User: A loop asparagine of filamentous hemagglutinin, from Pasteurellaceae, sits among the polar side chains of an antibody Fv. What holds this pair together?

Target: MSTGAENIALYPKLKEQLAIENLHNVVTKNPVLEHAAFGKGNLTINGIFSRQEVDRLAQEWVGNGAIRNSDGGLTSADGTRRYRPAKNKSNSPYAITGVQANFERITQTYDKNKGKYIEKSESNLHFNVKE

Starting Fv: VH: EVQLQESGPSLVKPSQTLSLTCSVTGDSTSYYEWSWIRKFPGNKLEYMGYIDHDGGTLYHPSLKSRISITRDTSKNQYYLQLNSVTTEDTATYYCASSFIRVWGAGTTVTVSS VL: DIVLTQSPATLSVTPGDSVSLSCRASQSVDNNLHWYQQKSHESPRLLIKYASFRNSGIPSRFSGSGSGTDFTLSINSVETEDFGMYFCQQDANQLYTFGGGTKLEIK

Co-folded model of the target and the binder:
Amino acid sequence: MSTGAENIALYPKLKEQLAIENLHNVVTKNPVLEHAAFGKGNLTINGIFSRQEVDRLAQEWVGNGAIRNSDGGLTSADGTRRYRPAKNKSNSPYAITGVQANFERITQTYDKNKGKYIEKSESNLHFNVKE
Amino acid sequence: EVQLQESGPSLVKPSQTLSLTCSVTGDSTSYYEWSWIRKFPGNKLEYMGYIDHDGGTLYHPSLKSRISITRDTSKNQYYLQLNSVTTEDTATYYCASSFIRVWGAGTTVTVSS
Amino acid sequence: DIVLTQSPATLSVTPGDSVSLSCRASQSVDNNLHWYQQKSHESPRLLIKYASFRNSGIPSRFSGSGSGTDFTLSINSVETEDFGMYFCQQDANQLYTFGGGTKLEIK
Repeated sequence: MSTGAENIALYPKLKEQLAIENLHNVVTKNPVLEHAAFGKGNLTINGIFSRQEVDRLAQEWVGNGAIRNSDGGLTSADGTRRYRPAKNKSNSPYAITGVQANFERITQTYDKNKGKYIEKSESNLHFNVKE
Repeated sequence: EVQLQESGPSLVKPSQTLSLTCSVTGDSTSYYEWSWIRKFPGNKLEYMGYIDHDGGTLYHPSLKSRISITRDTSKNQYYLQLNSVTTEDTATYYCASSFIRVWGAGTTVTVSS
Repeated sequence: DIVLTQSPATLSVTPGDSVSLSCRASQSVDNNLHWYQQKSHESPRLLIKYASFRNSGIPSRFSGSGSGTDFTLSINSVETEDFGMYFCQQDANQLYTFGGGTKLEIK
């Protein structure tokens, strides 16, 4: 386990391949997350979901070792998958219940102009949530 | 593994209603979305619409006045009804799973007198 | 509606040739562009999802590239079982659309 993690840190190409394999595994178990895993941009999944369903999907999305964020959401151990809990979205035309939760795929990209890594949200899948 | 199979008539007369059944195995029609697509003579594909897990539907605008998609979760089936058909509705009809990744075998329907 | 334009309409090749099929979108679909193969008397089969990700079980001779409005499906060393129709499809919005298809046929 630890030697595998250390090898991933030393071999960026392998790290990328393992991250993609993790996304495939998540989608195999949870097809509804396919757009979060492989898509780009802001997307709204069809349908209305209970909070219990979304909570289960959030755990599947972020996986073991996730960190609880200050907003009550979760970020995966490797920092590439983020869940934001259901929030009132009354100003969004896609928030048909007024309450949405978010499943994000995130990358860290070195910005040469700023001389630092910046976070980019690659995909942001929205779920309409009911009580 | 998800499998889908269309069934219904192969010949329908103009002005009648086309009714098709999609039988699903390996997944439940109570979850996600389930689609109908058709392929015209000449290989043009048209997405017709879907039914989602709560029974909500989305229909192609050109079909909205004539189409109905419904579901019977106890039979794990969903249905296409297309009213007032013309010869221009002659096509191979496919049902498909969420995000149209898995397709049924297709059923060819001819609209003719 | 997002219009997908495929070119060429027909591509005649000998087995062993390598080919590229084009799909162009009328507006950006980001990477929400998928490729299907349909052989005679079969249902469509998903080849490539999200522009570049090979679906499970698809041979490595198939690859996809592009983003935004310009997309390419490449087949390295076409095999006899590869002849048939190829469609691109977008799901960047809820009104999914398909390209007109490219027929890959034996020369």

Model: That residue, Asn46, hydrogen-bonds to VH Glu33, VH Tyr50 and VL Gln94. VH also covers the target's Pro31, Val32 and Ile45 to Phe49, while VL lies along Glu34, His35 and Phe38 to Lys40. All structures and rankings here are computed, with no experiment behind them.

Numbering runs sequentially along each chain, and residues without a VH or VL label belong to the target. Each round is compared with the incumbent, the best design so far.

User: What does VL asparagine 31 to tyrosine do, in CDR-L1?

Model: It ranks far worse. The asparagine hydrogen-bonds to the backbone of Phe38 and Lys40 and rests against Gly39 and Lys40. The variant has no reliable pose, but a bulky ring probably cannot replace a small amide so close to the backbone.

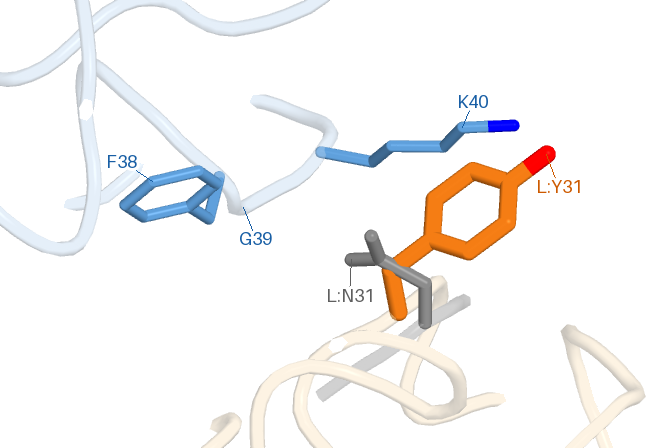
VL asparagine 31 to tyrosine is overlaid on the earlier pose by Phe38, Gly39 and Lys40, with the old side chain gray, the new orange and the target blue. Throughout, dashed lines are the polar contacts of just the one model drawn; a bond that most other predictions lack is treated as absent in the text.

User: And VH aspartate 52 to glutamate, in CDR-H2?

Model: This comes out far behind in the prediction, with no dependable placement. The aspartate lies against Gly47. Since the charge is unchanged, the extra length is the likely problem.

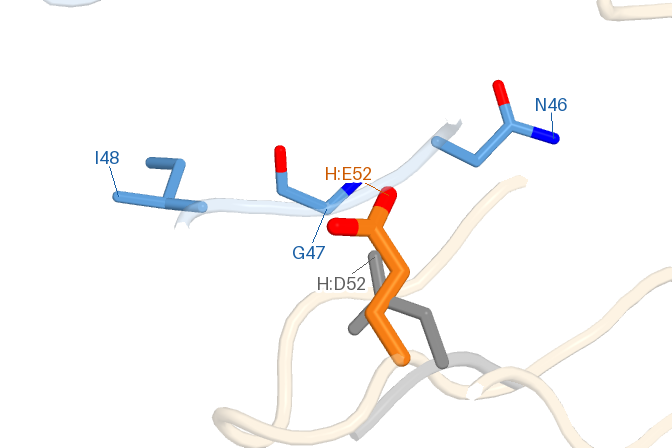
VH aspartate 52 to glutamate is shown with Asn46, Gly47 and Ile48.

User: How about VL lysine 49 to tyrosine, in the framework?

Model: It is predicted to destabilize the complex greatly. The lysine only grazes His24, Glu34 and Phe38, and the variant's pose is uncertain, so contacts explain little. Losing a positive charge near Glu34 may matter.

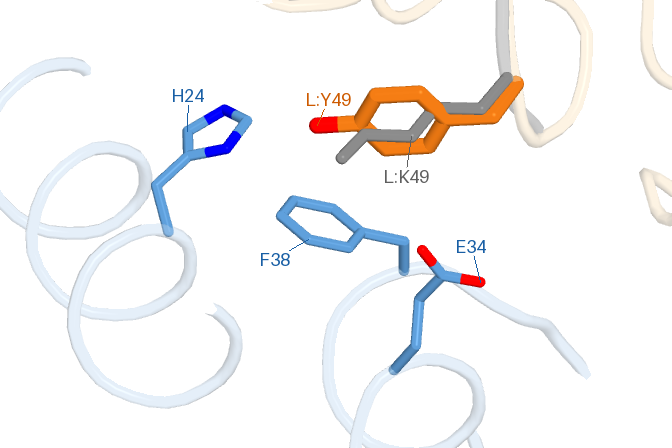
VL lysine 49 to tyrosine is overlaid on the earlier pose near His24, Glu34 and Phe38.

User: What about VH tyrosine 50 to leucine, in CDR-H2?

Model: It ranks far better and becomes the incumbent. Leucine gives up the tyrosine's hydrogen bond and packing with Asn46, hardly reaching it. Meanwhile VH Phe99 gains Pro31 and VH Tyr32 loses Val32. These shifts do not clearly account for the gain.

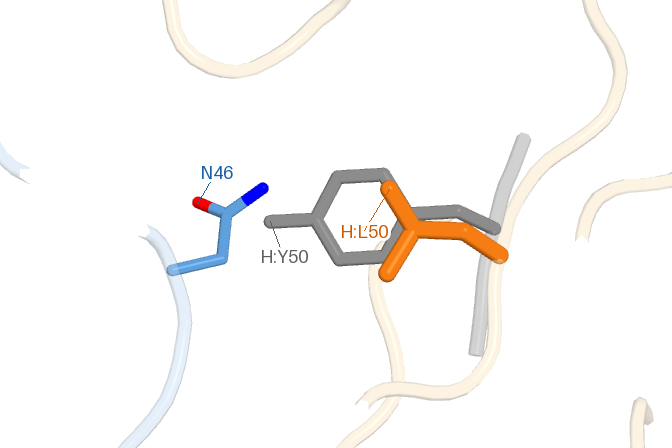
VH tyrosine 50 to leucine is shown beside Asn46.

User: Next, VL asparagine 32 to arginine, in CDR-L1?

Model: The modelled interaction gets weaker, so the asparagine stays. Both side chains hydrogen-bond to His35, leaving no obvious cause for the drop.

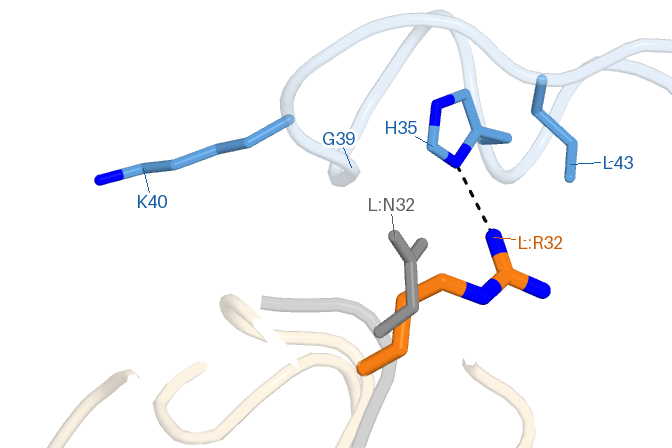
VL asparagine 32 to arginine is shown with His35, Gly39, Lys40 and Leu43.

User: And VH aspartate 52 to lysine?

Model: That ranks far worse. The aspartate now just brushes Asn46 and Gly47, yet the lysine variant finds no convincing pose. Longer side chains of either charge have fallen behind here, which suggests limited room.

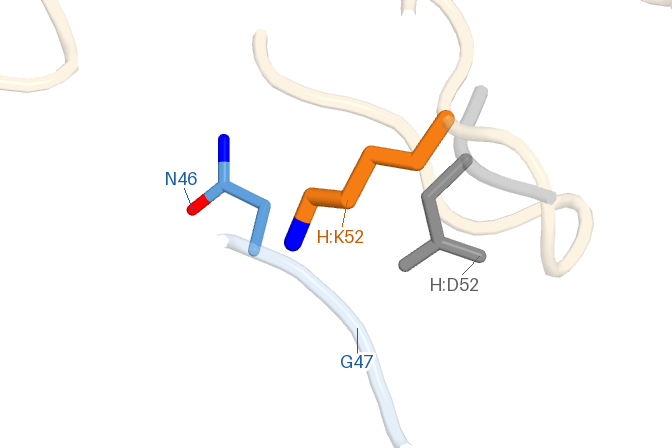
VH aspartate 52 to lysine is shown near Asn46 and Gly47.

User: What if VH takes threonine 29 to isoleucine, tyrosine 32 to proline, histidine 53 to aspartate and phenylalanine 99 to leucine together?

Model: The set comes out far behind in the prediction and cannot be placed reliably. VH Thr29 has no stable contact, but the others are rings that do: VH Tyr32 on Pro31, VH His53 on Gly47 and Phe49 with a hydrogen bond to the Ile48 backbone, and VH Phe99 on Pro31, Val32 and Ile45. Losing that coverage is a plausible cause, though no single mutation can be blamed.

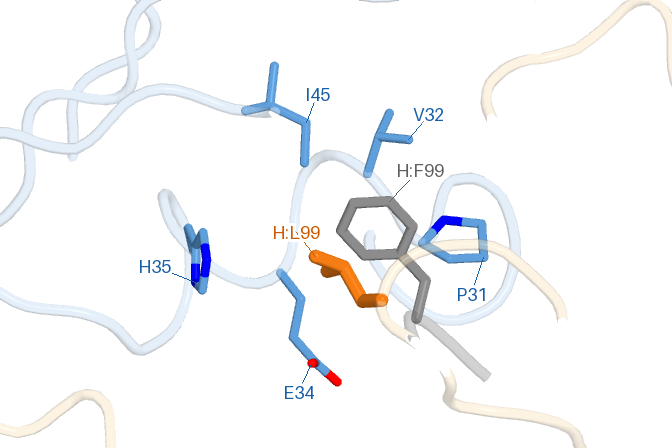
VH phenylalanine 99 to leucine is shown with Pro31, Val32 and Ile45.

User: How does VL phenylalanine 53 to leucine fare, in CDR-L2?

Model: It is predicted to stabilize the complex and is carried forward. Leucine keeps the packing against Phe38, and VL Asn32 gains a hydrogen bond to the Lys40 backbone. The smaller hydrophobic side chain may let VL settle more snugly.

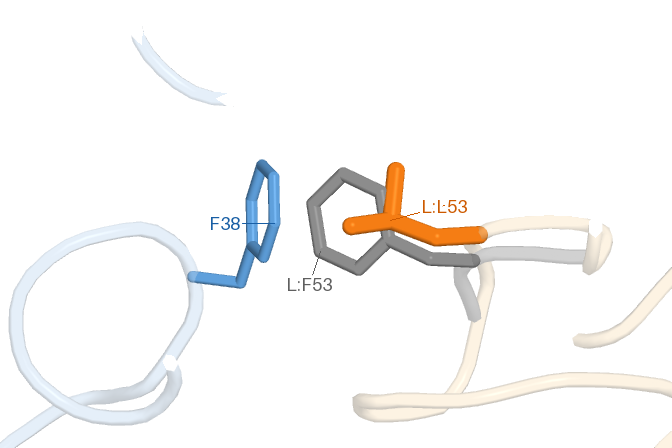
VL phenylalanine 53 to leucine is shown against Phe38.

User: What about reversing VH leucine 50 to tyrosine?

Model: It ranks far worse, and the leucine stays. Although leucine scarcely meets Asn46, restoring tyrosine leaves no trustworthy pose. This agrees with the earlier comparison, but contacts again offer no explanation.

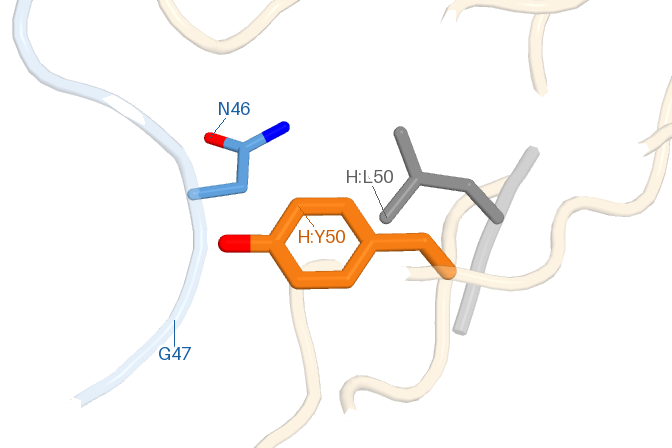
VH leucine 50 to tyrosine is shown near Asn46 and Gly47.

User: Suppose VH tyrosine 32 to proline, glutamate 33 to tyrosine and arginine 101 to aspartate join VL asparagine 32 to arginine?

Model: The modelled interaction gets much weaker. VH Asp101 loses the arginine's salt bridge to Glu34, VH Tyr33 touches Asn46 without the glutamate's hydrogen bond, and VH Pro32 trades Pro31 for Phe49. VL Arg32 keeps its bonds to His35 and the Lys40 backbone and adds Gly39 and Leu43, while VH Asp54 pairs with Lys130. The lost polar contacts, including that of VH Asp52 to the Gly47 backbone, may outweigh these additions.

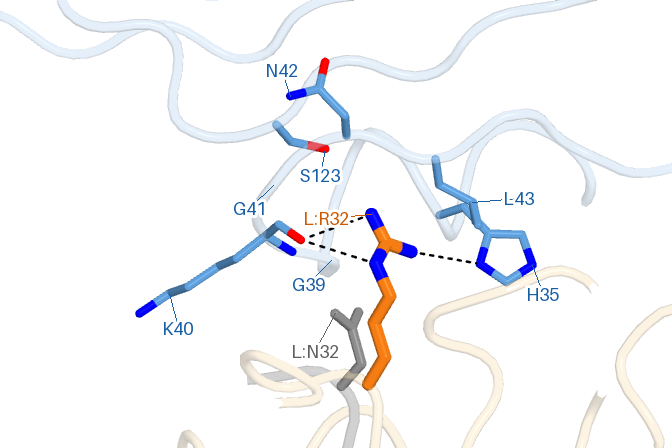
VL asparagine 32 to arginine is shown with His35, Gly39, Lys40 and Leu43.

User: And VH histidine 53 to phenylalanine, aspartate 54 to serine and phenylalanine 99 to glutamate, with VL tyrosine 50 to tryptophan?

Model: Together they rank far worse, with no credible pose. In the incumbent, VH His53 and VH Asp54 bond to the Ile48 backbone, VH Phe99 covers Val32 and Ile45, and VL Tyr50 bonds to Glu34 while lying across His35, Phe38 and Gly39. Placing a charge on the hydrophobic patch is one suspect among several.

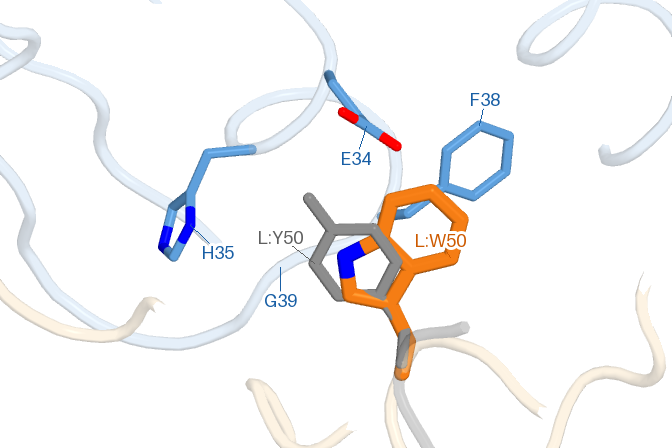
VL tyrosine 50 to tryptophan is shown with Glu34, His35, Phe38 and Gly39.

User: What about VH tyrosine 32 to tryptophan, leucine 50 to tyrosine and aspartate 54 to serine, plus VL asparagine 32 to arginine?

Model: This comes out ahead in the prediction, and all four enter the incumbent. The larger VH Trp32 extends from Pro31 and Val32 to Asn30. VH Tyr50 restores its bond and packing with Asn46, and VH Ser54 keeps the Ile48 backbone bond while releasing Gly47. VL Arg32 retains its hydrogen bonds and adds packing on His35 and Leu43, and VL Tyr50 and VL Asp91 gain bonds to His35.

VH Tyr50 and VL Arg32 each fell behind alone, so their value seems to depend on their surroundings. The credit belongs to the set.

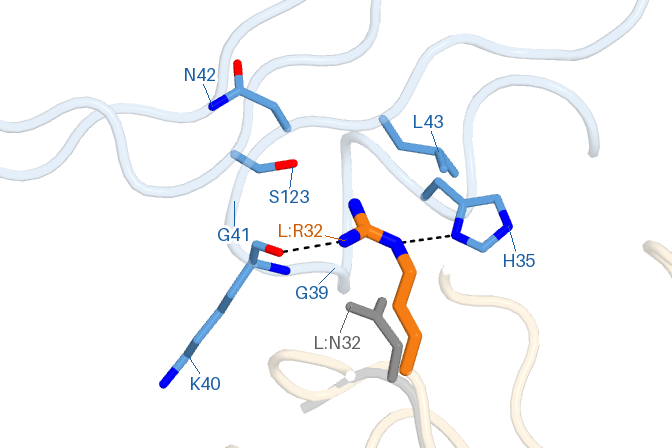
VL asparagine 32 to arginine is shown among His35, Lys40 and Leu43.

User: What does VH phenylalanine 99 to arginine do, in CDR-H3?

Model: It is predicted to destabilize the complex severely. Arginine abandons Pro31, Val32 and Ile45 and only skims Leu43. VL Arg32 also loses its Lys40 backbone bond, and VL Tyr50 and VL Asp91 lose theirs to His35. The ring apparently suits this nonpolar patch and helps keep VL seated.

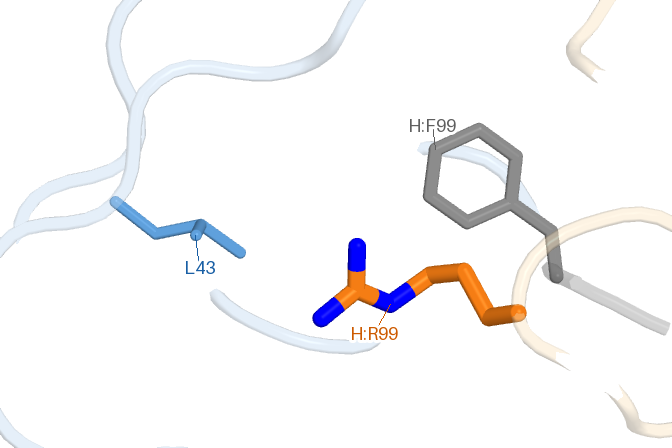
VH phenylalanine 99 to arginine is shown near Leu43, with the old binder overlaid on the new pose.

User: And VH arginine 101 to lysine, with VL arginine 32 to glutamate, tyrosine 50 to isoleucine and aspartate 91 to asparagine?

Model: They rank far worse, and the pose becomes uncertain. VH Arg101 pairs with Glu34, and all the replaced VL residues hydrogen-bond to His35. Disturbing that whole network is probably too much, though the individual effects cannot be separated.

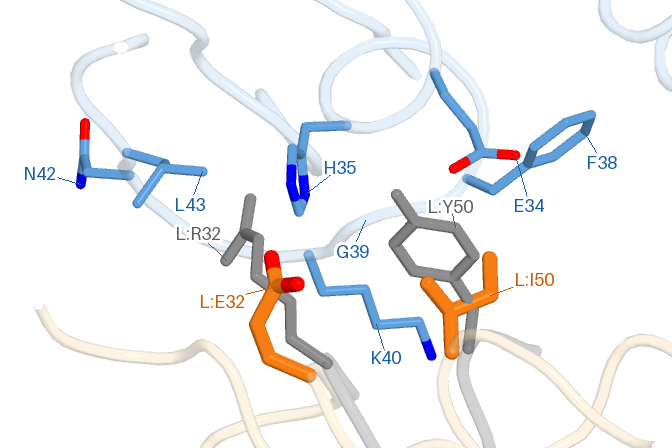
VL arginine 32 to glutamate and tyrosine 50 to isoleucine are overlaid on the earlier pose around Glu34, His35 and Lys40.

User: How about VL aspartate 30 to glutamine, arginine 32 to lysine, lysine 49 to leucine and tyrosine 96 to arginine?

Model: The modelled interaction weakens sharply. VL Gln30 loosens the contact with Lys40, and VL Leu49 swaps the salt bridge the lysine now makes with Glu34 for packing on Phe38. VL Lys32 keeps the Lys40 backbone bond but loses Leu43, and it no longer bonds to His35, nor do VL Tyr50 and VL Asp91. VL position 96 stays marginal to Asn46. The thinner polar network is the likeliest cause.

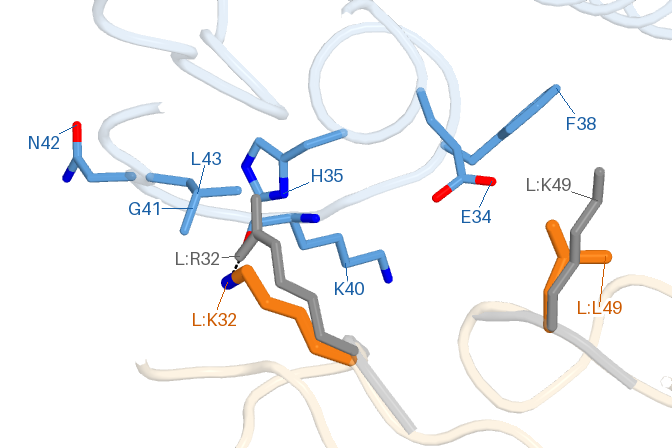
VL arginine 32 to lysine and lysine 49 to leucine are shown with Glu34, His35, Phe38 and Lys40.

User: What about VL tyrosine 50 to arginine alone?

Model: It falls far behind in the prediction, without a reliable pose. Tyrosine bonds to Glu34 and His35 while its ring spreads over them, Phe38 and Gly39. Arginine could in principle pair with Glu34, but presumably cannot reproduce that fit.

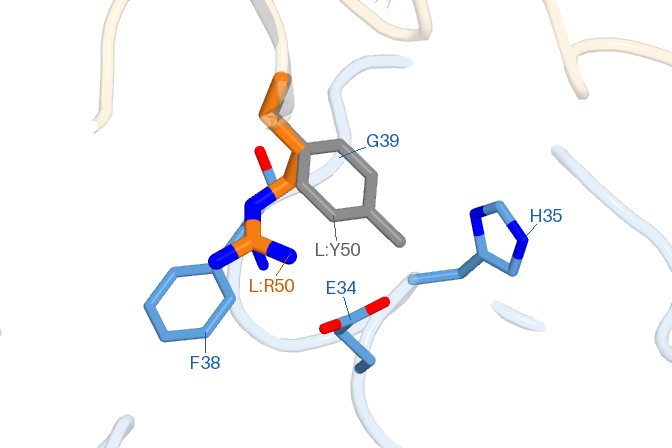
VL tyrosine 50 to arginine is overlaid on the earlier pose by Glu34, His35, Phe38 and Gly39.

User: And VH serine 54 to arginine, with VL aspartate 30 to leucine, arginine 32 to tyrosine and tyrosine 96 to aspartate?

Model: This ranks far worse and has no well-defined placement. It replaces the serine bonded to the Ile48 backbone, the aspartate against Lys40, the arginine spanning His35, Lys40 and Leu43, and a tyrosine barely reaching Asn46. Added bulk beside the target's backbone may contribute, but no mutation is isolated.

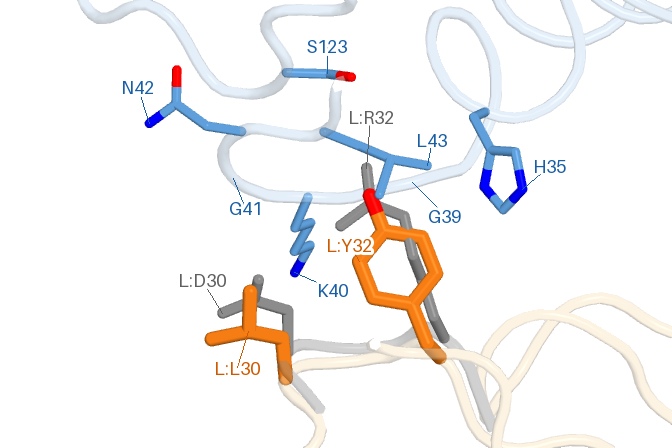
VL arginine 32 to tyrosine and aspartate 30 to leucine are overlaid on the earlier pose near His35, Lys40 and Leu43.

User: Which design leads overall, and what does this target want?

Model: The leader differs from the start by VH tyrosine 32 to tryptophan, VH aspartate 54 to serine, VL asparagine 32 to arginine and VL phenylalanine 53 to leucine. It ranks far better than the start, with a confidently predicted interface.

Final Fv: VH: EVQLQESGPSLVKPSQTLSLTCSVTGDSTSYWEWSWIRKFPGNKLEYMGYIDHSGGTLYHPSLKSRISITRDTSKNQYYLQLNSVTTEDTATYYCASSFIRVWGAGTTVTVSS VL: DIVLTQSPATLSVTPGDSVSLSCRASQSVDNRLHWYQQKSHESPRLLIKYASLRNSGIPSRFSGSGSGTDFTLSINSVETEDFGMYFCQQDANQLYTFGGGTKLEIK

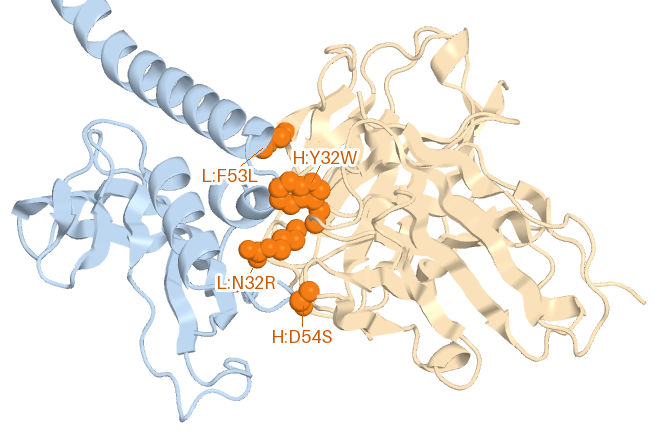
The final complex shows the target in pale blue, the binder in pale orange and the changed side chains as orange spheres.

The predictions favor aromatic cover for Pro31, Val32 and Ile45, from VH Phe99 and VH Trp32, and a modest hydrophobe, VL Leu53, on Phe38. They favor positive partners for Glu34, VH Arg101 and VL Lys49, and hydrogen bonds to His35 from VL Tyr50, VL Arg32 and VL Asp91. Along the target's loop backbone, they favor short polar side chains: VL Asn31, VH Asp52 and VH Ser54. Asn46 keeps its polar partners, although the choice at VH 50, like that at VL 32, depends on context.

They disfavor longer residues at VH 52, a bulky ring at VL 31, a charge at VH 99, and replacing VL Tyr50 or VL Lys49.